The target is the glycine cleavage system protein GcvH from the Asgard group, possibly a single domain of it.

Target sequence: MTEEIVIKDKYVIKKEPFKYTKTHEWLLEQEDGTWLYGITGYAATELGELAFVEFPEVGDTFEAEESMGVIEALKTVSDYYAPFDCEVVEIHEELEDDANIIHEDCYGEGWMLKVKPTNGTDTLITAEEYAEIVKKEIEH

Starting nanobody, numbered sequentially: EVKLVESGGGLVQPGGSLRLSCAASGSRANLYIMGWYRQTPGKQRDLVADINLGGSAIYGDSVKGRFTISRDNTKNTVYLQMNSLKPEDTAVYYCYGRNLFGGEYWGQGTQVTVSS

Backbone model:
């Protein structure tokens, strides 16, 4: 069982082995050295009802902070970004037809991409560091 | 790609008012956060105010009670009503925006000068 941080009885953040970005993405390293990528429970809540996830193609490469695609919600449209320099090795195609999976299980079945780092993963932060970012964001 | 276009800056006497506007355009112009920063020579940009899509606003301490931020989501436009202006408010004011996942955008800045 992965331990959790819960903020305001509402926003769940999974502890080790999950890692995070400052921009509300989670990362989970796989045994083969690739990483699963998704959005956090906080981000999913703030986006609200999701309409569509636009994916890159498998084999596409990105530099850290480069847009990899778009999440379309009913109220807003937002790019999502590369967590580090990477290559896309898998996409979760079912989300194209049913983005609600992200709301049902954002840290599990709600994964979006699998990526392979091409220049390390030093950009990633811990759940505790990410929790401090969420606490600042909810002051709005 | 999002472009931010500011208007409304200028010269005003102490105690006067100005209203700044900033319109976002482009394919992703419905930004999660819109707001204003200001900068005087030799200093870092300071938050003046920002406002999220739901209308919740944050203000810098030096402007609370005098400045009001608002947004019109149908026009993707943010406004800053600046009342009771002081010489210390003289600065370049930059429109700022970001989406939820971090994509930040800046306007070119508009000069506000408060002087007799």
């Amino acid at each position: 069982m992965t331990e959790e941080i819960v903020i305001k009885d509402k926003y769940v953040i999974k502890k080790e082995p999950f890692k995070y970005t400052k921009t509300h993405e989670w990362l989970l390293e796989q045994e083969d050295g690739t990483w699963l990528y998704g959005i956090t429970g906080y981000a999913a809540t703030e986006l609200g009802e999701l309409a569509f996830v636009e994916f890159p193609e498998v084999g596409d490469t990105f530099e850290a902070e480069e847009s990899m695609g778009v999440i379309e919600a009913l109220k807003t449209v937002s790019d999502y970004y590369a967590p580090f320099d990477c290559e896309v090795v898998e996409i979760h195609e079912e989300l194209e037809d049913d983005a609600n999976i992200i709301h049902e299980d954002c840290y599990g079945e709600g994964w979006m991409l699998k990526v392979k780092p091409t220049n390390g993963t030093d950009t990633l932060i811990t759940a505790e560091e990410y929790a401090e970012i969420v606490k600042k964001e909810i002051e709005h | 790609e999002v472009k931010l276009v500011e208007s409304g800056g200028g010269l005003v006497q102490p105690g006067g008012s100005l209203r700044l506007s900033c319109a976002a355009s482009g394919s992703r112009a419905n930004l999660y956060i819109m707001g204003w920063y200001r900068q005087t020579p030799g200093k870092q940009r300071d938050l003046v105010a920002d406002i999220n899509l739901g209308g919740s606003a944050i203000y810098g301490d030096s402007v609370k009670g005098r400045f009001t931020i608002s947004r019109d989501n149908t026009k993707n436009t943010v406004y800053l009503q600046m009342n009771s202006l002081k010489p210390e408010d003289t600065a370049v004011y930059y429109c700022y925006g970001r989406n939820l996942f971090g994509g930040e955008y800046w306007g070119q800045g508009t000069q506000v000068t408060v002087s007799s």

All structures here are generated by a model, and the effects on binding are predicted from them rather than measured.

What does I58Y do in the nanobody's CDR2?

It is predicted to be neutral. Either side chain rests against target His140, while binder Ile33 and Ser56 stop packing there and binder Asn99 loses a hydrogen bond to target Ser78. The larger ring brings no apparent net gain, and the starting design stays.

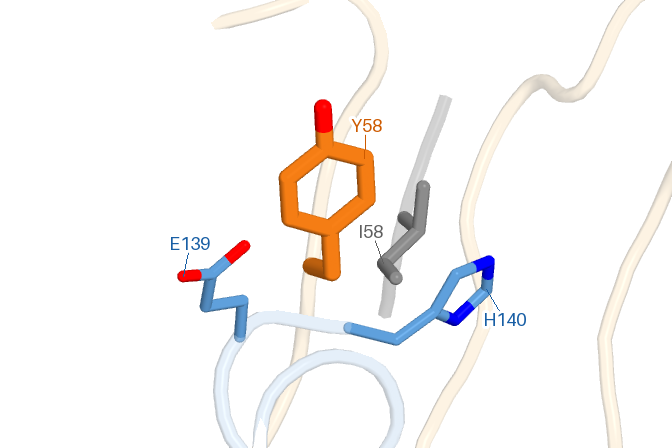
I58Y beside target Glu139 and His140, with the old side chain in gray, the new one in orange and target residues in blue. Here and below, any dashes link polar atoms that lie close in one sampled model; some don't hold up in repeat predictions, and the text doesn't count them.

How does R28N in CDR1 fare together with N99H in CDR3?

Predicted affinity decreases. In the starting design, binder Arg28 forms a salt bridge with target Asp79, and binder Asn99 hydrogen-bonds to Ser78 and Tyr81 on the same target strand. The mutant cannot be placed reliably, so the lost charge and the bulkier histidine are both only possible causes.

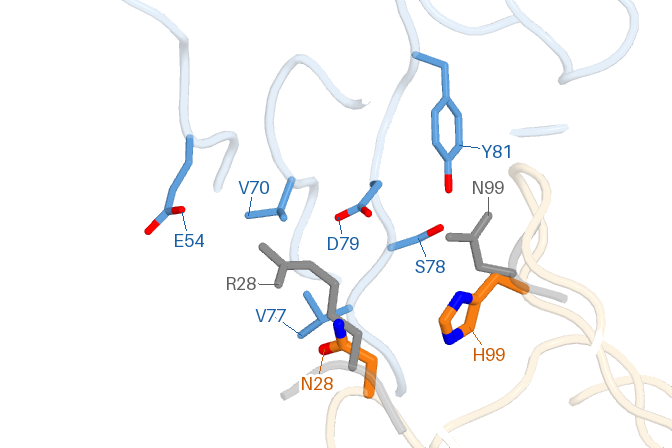
R28N and N99H with target Val77, Ser78, Asp79 and Tyr81.

What if tyrosines enter both loops, through R28Y and F101Y?

The mutant scores far below the starting design, and its binding position is uncertain. Binder Phe101 normally nestles among target Ile39, Ala43, Leu47, Ile71 and Tyr81, a largely hydrophobic pocket where a hydroxyl may be costly to bury. Removing the charge that pairs with target Asp79 could also contribute.

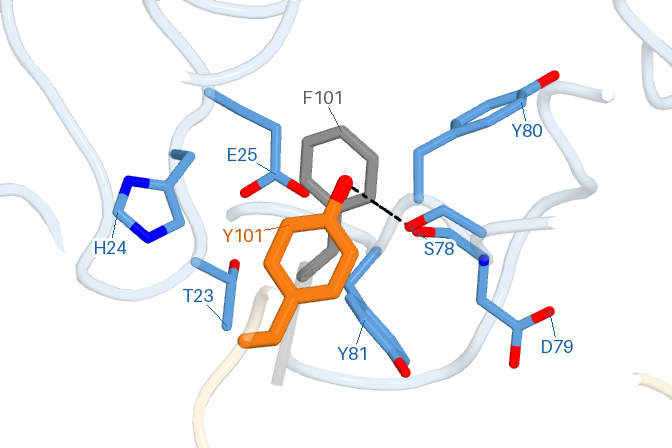
F101Y among target His24, Ser78, Tyr80 and Tyr81.

What comes of pairing D50I with L100A?

The modelled interaction gets much weaker, with no dependable structure for the complex. Isoleucine cannot replace binder Asp50's hydrogen bond to target His140, and alanine is probably too short to cover target Ala43, Glu46 and Leu47 as binder Leu100 does.

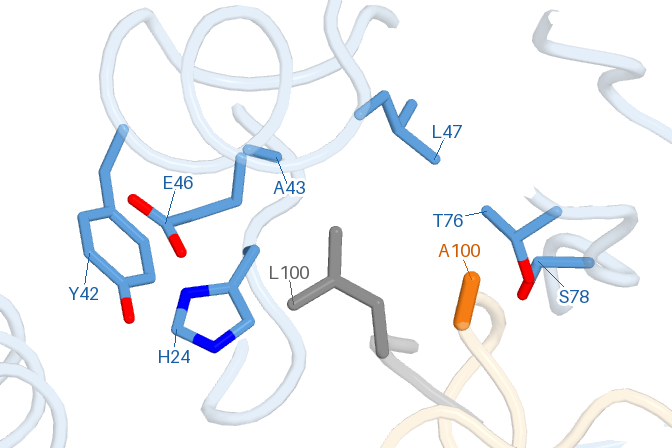
L100A, laid onto the earlier design's pose, near target His24, Ala43, Glu46 and Leu47.

How do R28S and N99M compare with the original residues?

The pair is computed to be unfavorable, and its contacts are unresolved. Serine cannot form the salt bridge to target Asp79, and methionine lacks the amide suited to target Ser78 and Tyr81. Either mutation could spoil the polar match to this strand.

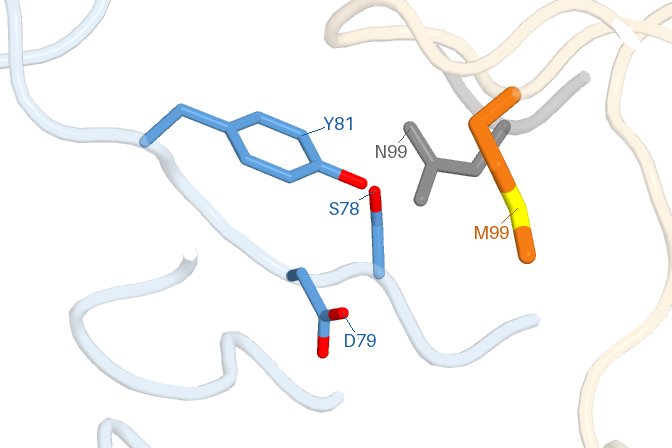
N99M beside target Ser78, Asp79 and Tyr81.

What happens with N52T and F101N?

Predicted affinity decreases sharply, and the model finds no convincing placement. A small polar asparagine would probably leave binder Phe101's hydrophobic pocket poorly filled. However, binder Asn52, which lies against target His140, changes too, so the effects cannot be separated.

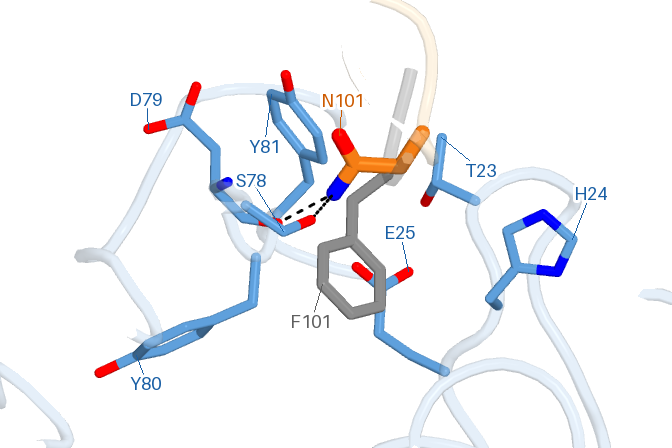
F101N with target His24, Ser78, Tyr80 and Tyr81.

And if Y32S removes a ring from CDR1 while L100Y adds one to CDR3?

This mutant is predicted to be strongly deleterious. Serine is probably too short to keep binder Tyr32's hydrogen bond to target Glu46, and tyrosine may crowd the target helix where binder Leu100 fits. Without a trustworthy complex, both remain inferences.

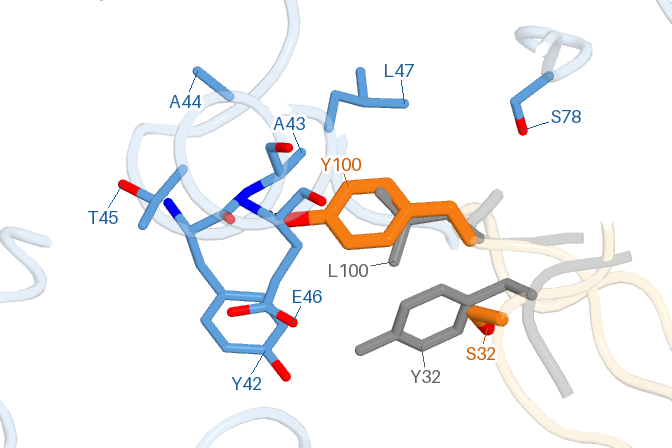
Y32S and L100Y near target Tyr42, Ala43, Glu46 and Leu47.

What does reversing the aliphatic and aromatic order in CDR3, with L100Y and F101L, do?

It scores far below the starting design, still the best so far, and leaves the binding arrangement unclear. Both positions retain substantial nonpolar surface, which suggests that the target's helix and adjoining pocket select for shape as well as hydrophobicity.

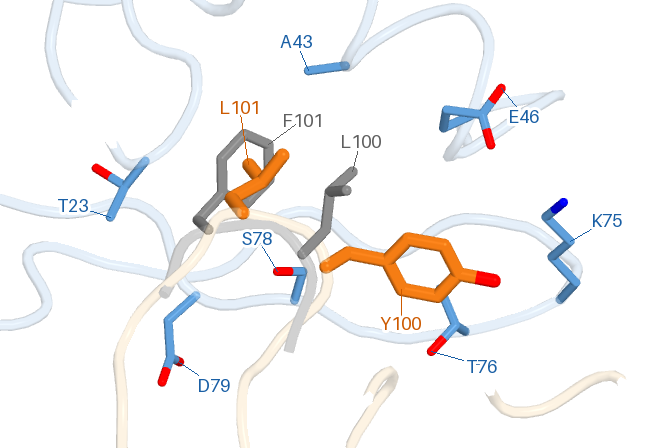
L100Y and F101L with target Thr23, Ala43, Glu46 and Ser78.

What is the effect of shortening a CDR2 side chain with L53V?

Predicted affinity increases, making this the best design so far. Binder Leu53 packs against target Thr76, whereas valine only grazes target Lys75 and Thr76. Binder Asn30 exchanges its hydrogen bond to the target Lys75 backbone for a backbone-to-backbone bond with target Val77, and the backbone of binder Tyr32 gains a bond to target Thr76. The smaller side chain may let CDR1 settle along the strand.

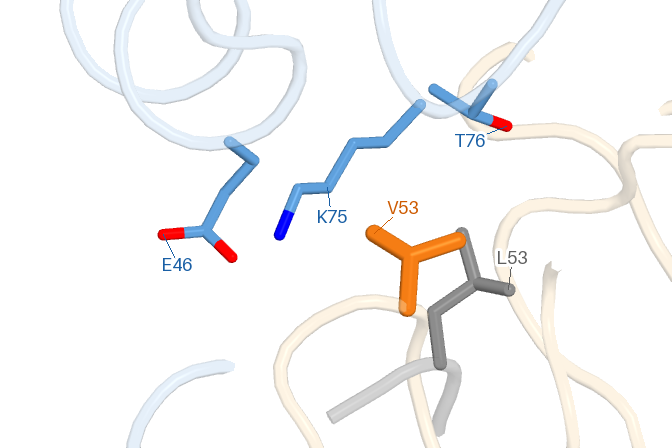
L53V near target Glu46, Lys75 and Thr76.

With Val53 carried forward, how do D50E and N52R fare?

The modelled interaction gets stronger, and both mutations are kept. Binder Asn52 only brushes target Glu46, but arginine reaches target Glu137, forming a salt bridge and a hydrogen bond to its backbone. Binder position 50 loses its hydrogen bond to target His140, so the long, positive arginine looks the likelier source of the gain.

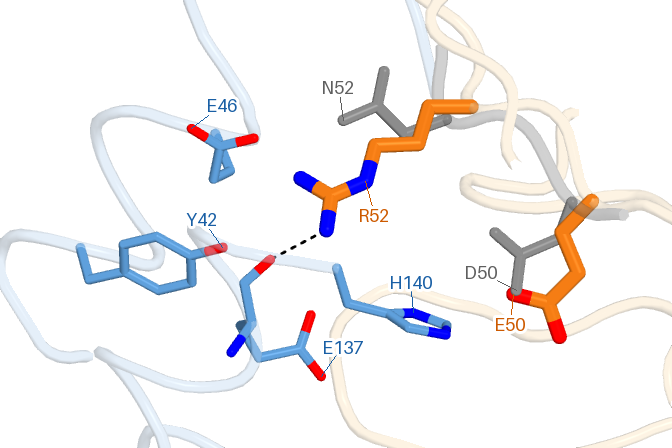
D50E and N52R with target Tyr42, Glu46, Glu137 and His140.

What follows from adding N30D and Y105T?

The mutant scores below the best design so far and is dropped. Binder Asp30 keeps the backbone bonds to target Thr76 and Val77, but Thr105 loses tyrosine's light contact with target Asp79. Binder Phe101 also loses its backbone bond to target Ser78 and its packing against target Tyr80. Extra negative charge may suit this acidic target poorly, though neither mutation is tested alone.

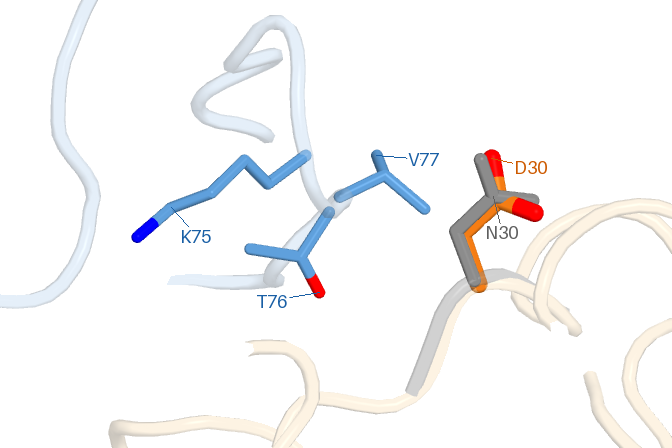
N30D beside target Lys75, Thr76 and Val77.

What about two lysines in CDR1, R28K and N30K?

Together they are computed to be favorable, and both join the best design so far. Binder Lys28 preserves the salt bridge to target Asp79 and adds packing against target Val77. Binder Lys30 retains the backbone bonds, also meets Val77, and hydrogen-bonds to the backbone of target Leu74. Lysine may suit this stretch by combining a nonpolar stem with a positive tip.

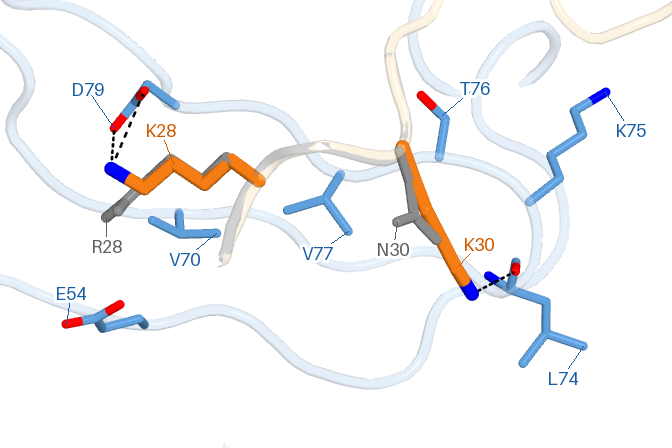
R28K and N30K along target Leu74, Thr76, Val77 and Asp79.

What happens when E50D restores the original aspartate?

Predicted affinity is essentially unchanged, so binder Glu50 stays. Neither side chain holds a consistent contact with the target in this setting. This supports the inference that N52R supplies the benefit of the earlier pair.

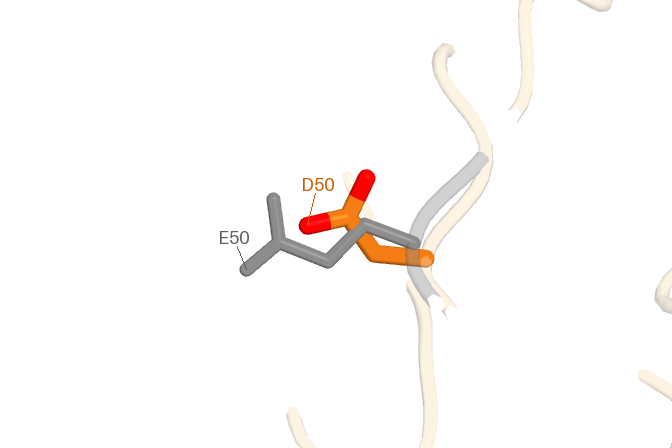
E50D, with no target residue close enough to be drawn.

How does CDR3 respond to gaining a side chain through G102L?

The modelled interaction gets weaker, and glycine is retained. Binder Gly102 only skims target Thr23 and Tyr81, while leucine packs against both and against target Glu65. Neighboring binder residues gain contacts too, but Phe101 loses its packing with target Tyr80. The contacts alone do not explain the result; the loop may need glycine's flexibility.

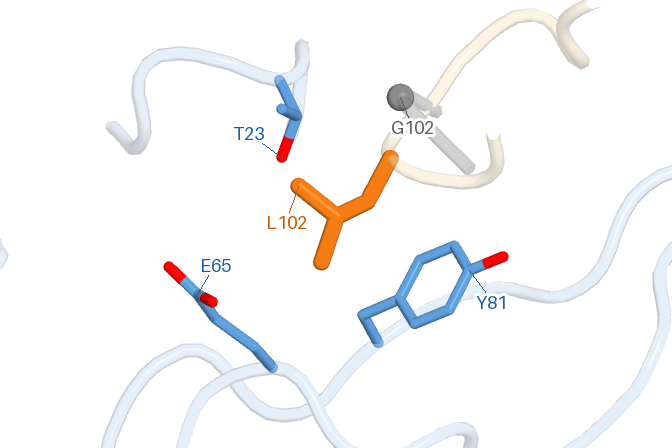
G102L beside target Thr23, Glu65 and Tyr81.

What does combining R52L with F101Y do?

It is predicted to be highly deleterious, and no reliable complex emerges. Leucine cannot reproduce binder Arg52's bonds to target Glu137, and tyrosine would again bring a hydroxyl to the hydrophobic pocket. Either could be responsible, and neither is kept.

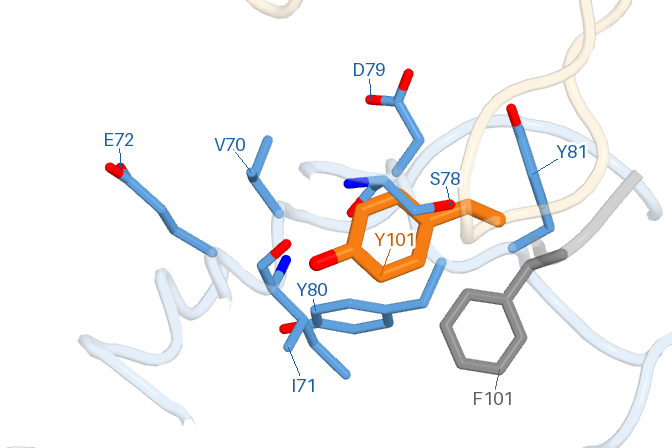
F101Y, laid onto the earlier design's pose, near target Ile71, Ser78, Tyr80 and Tyr81.

Which design comes out best overall?

The nanobody carrying R28K, N30K, D50E, N52R and L53V scores far above the start, and its interface is predicted with confidence.

Final sequence: EVKLVESGGGLVQPGGSLRLSCAASGSKAKLYIMGWYRQTPGKQRDLVAEIRVGGSAIYGDSVKGRFTISRDNTKNTVYLQMNSLKPEDTAVYYCYGRNLFGGEYWGQGTQVTVSS

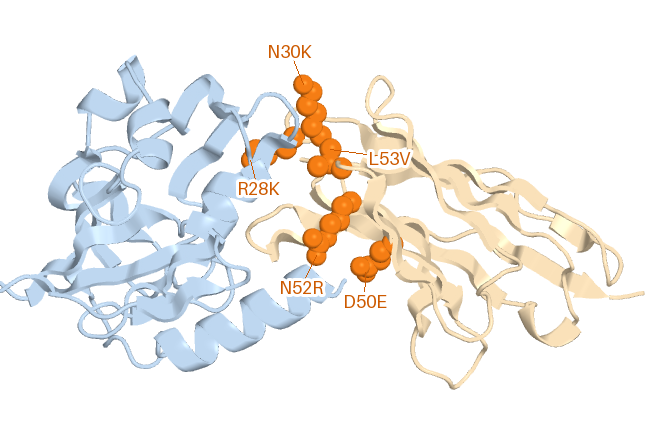
The whole final complex, with the target in pale blue, the binder in pale orange and the side chains that differ from the start as orange spheres.

What does this target want from a binder?

The predictions favor a hydrophobic center in CDR3, with binder Leu100 against target Ala43, Glu46 and Leu47, and binder Phe101 in the pocket lined by target Ile39, Ile71 and Tyr81. Around it, they favor long, positive side chains: binder Lys28 at target Asp79, binder Lys30 along target Leu74 to Val77, and binder Arg52 and Arg98 at target Glu137. The best design also keeps hydrogen bonds from binder Tyr32 to target Glu46 and from binder Asn99 to target Ser78 and Tyr81. Compact valine is preferred to leucine at binder position 53, while position 50 accepts either acid and position 58 isoleucine or tyrosine.

The predictions argue against leucine at binder position 102. They also disfavor removing the positive charge at 28 or 52, adding an acid at 30, or replacing Tyr32, Asn99 and especially Leu100 or Phe101, although these warnings all rest on paired mutations.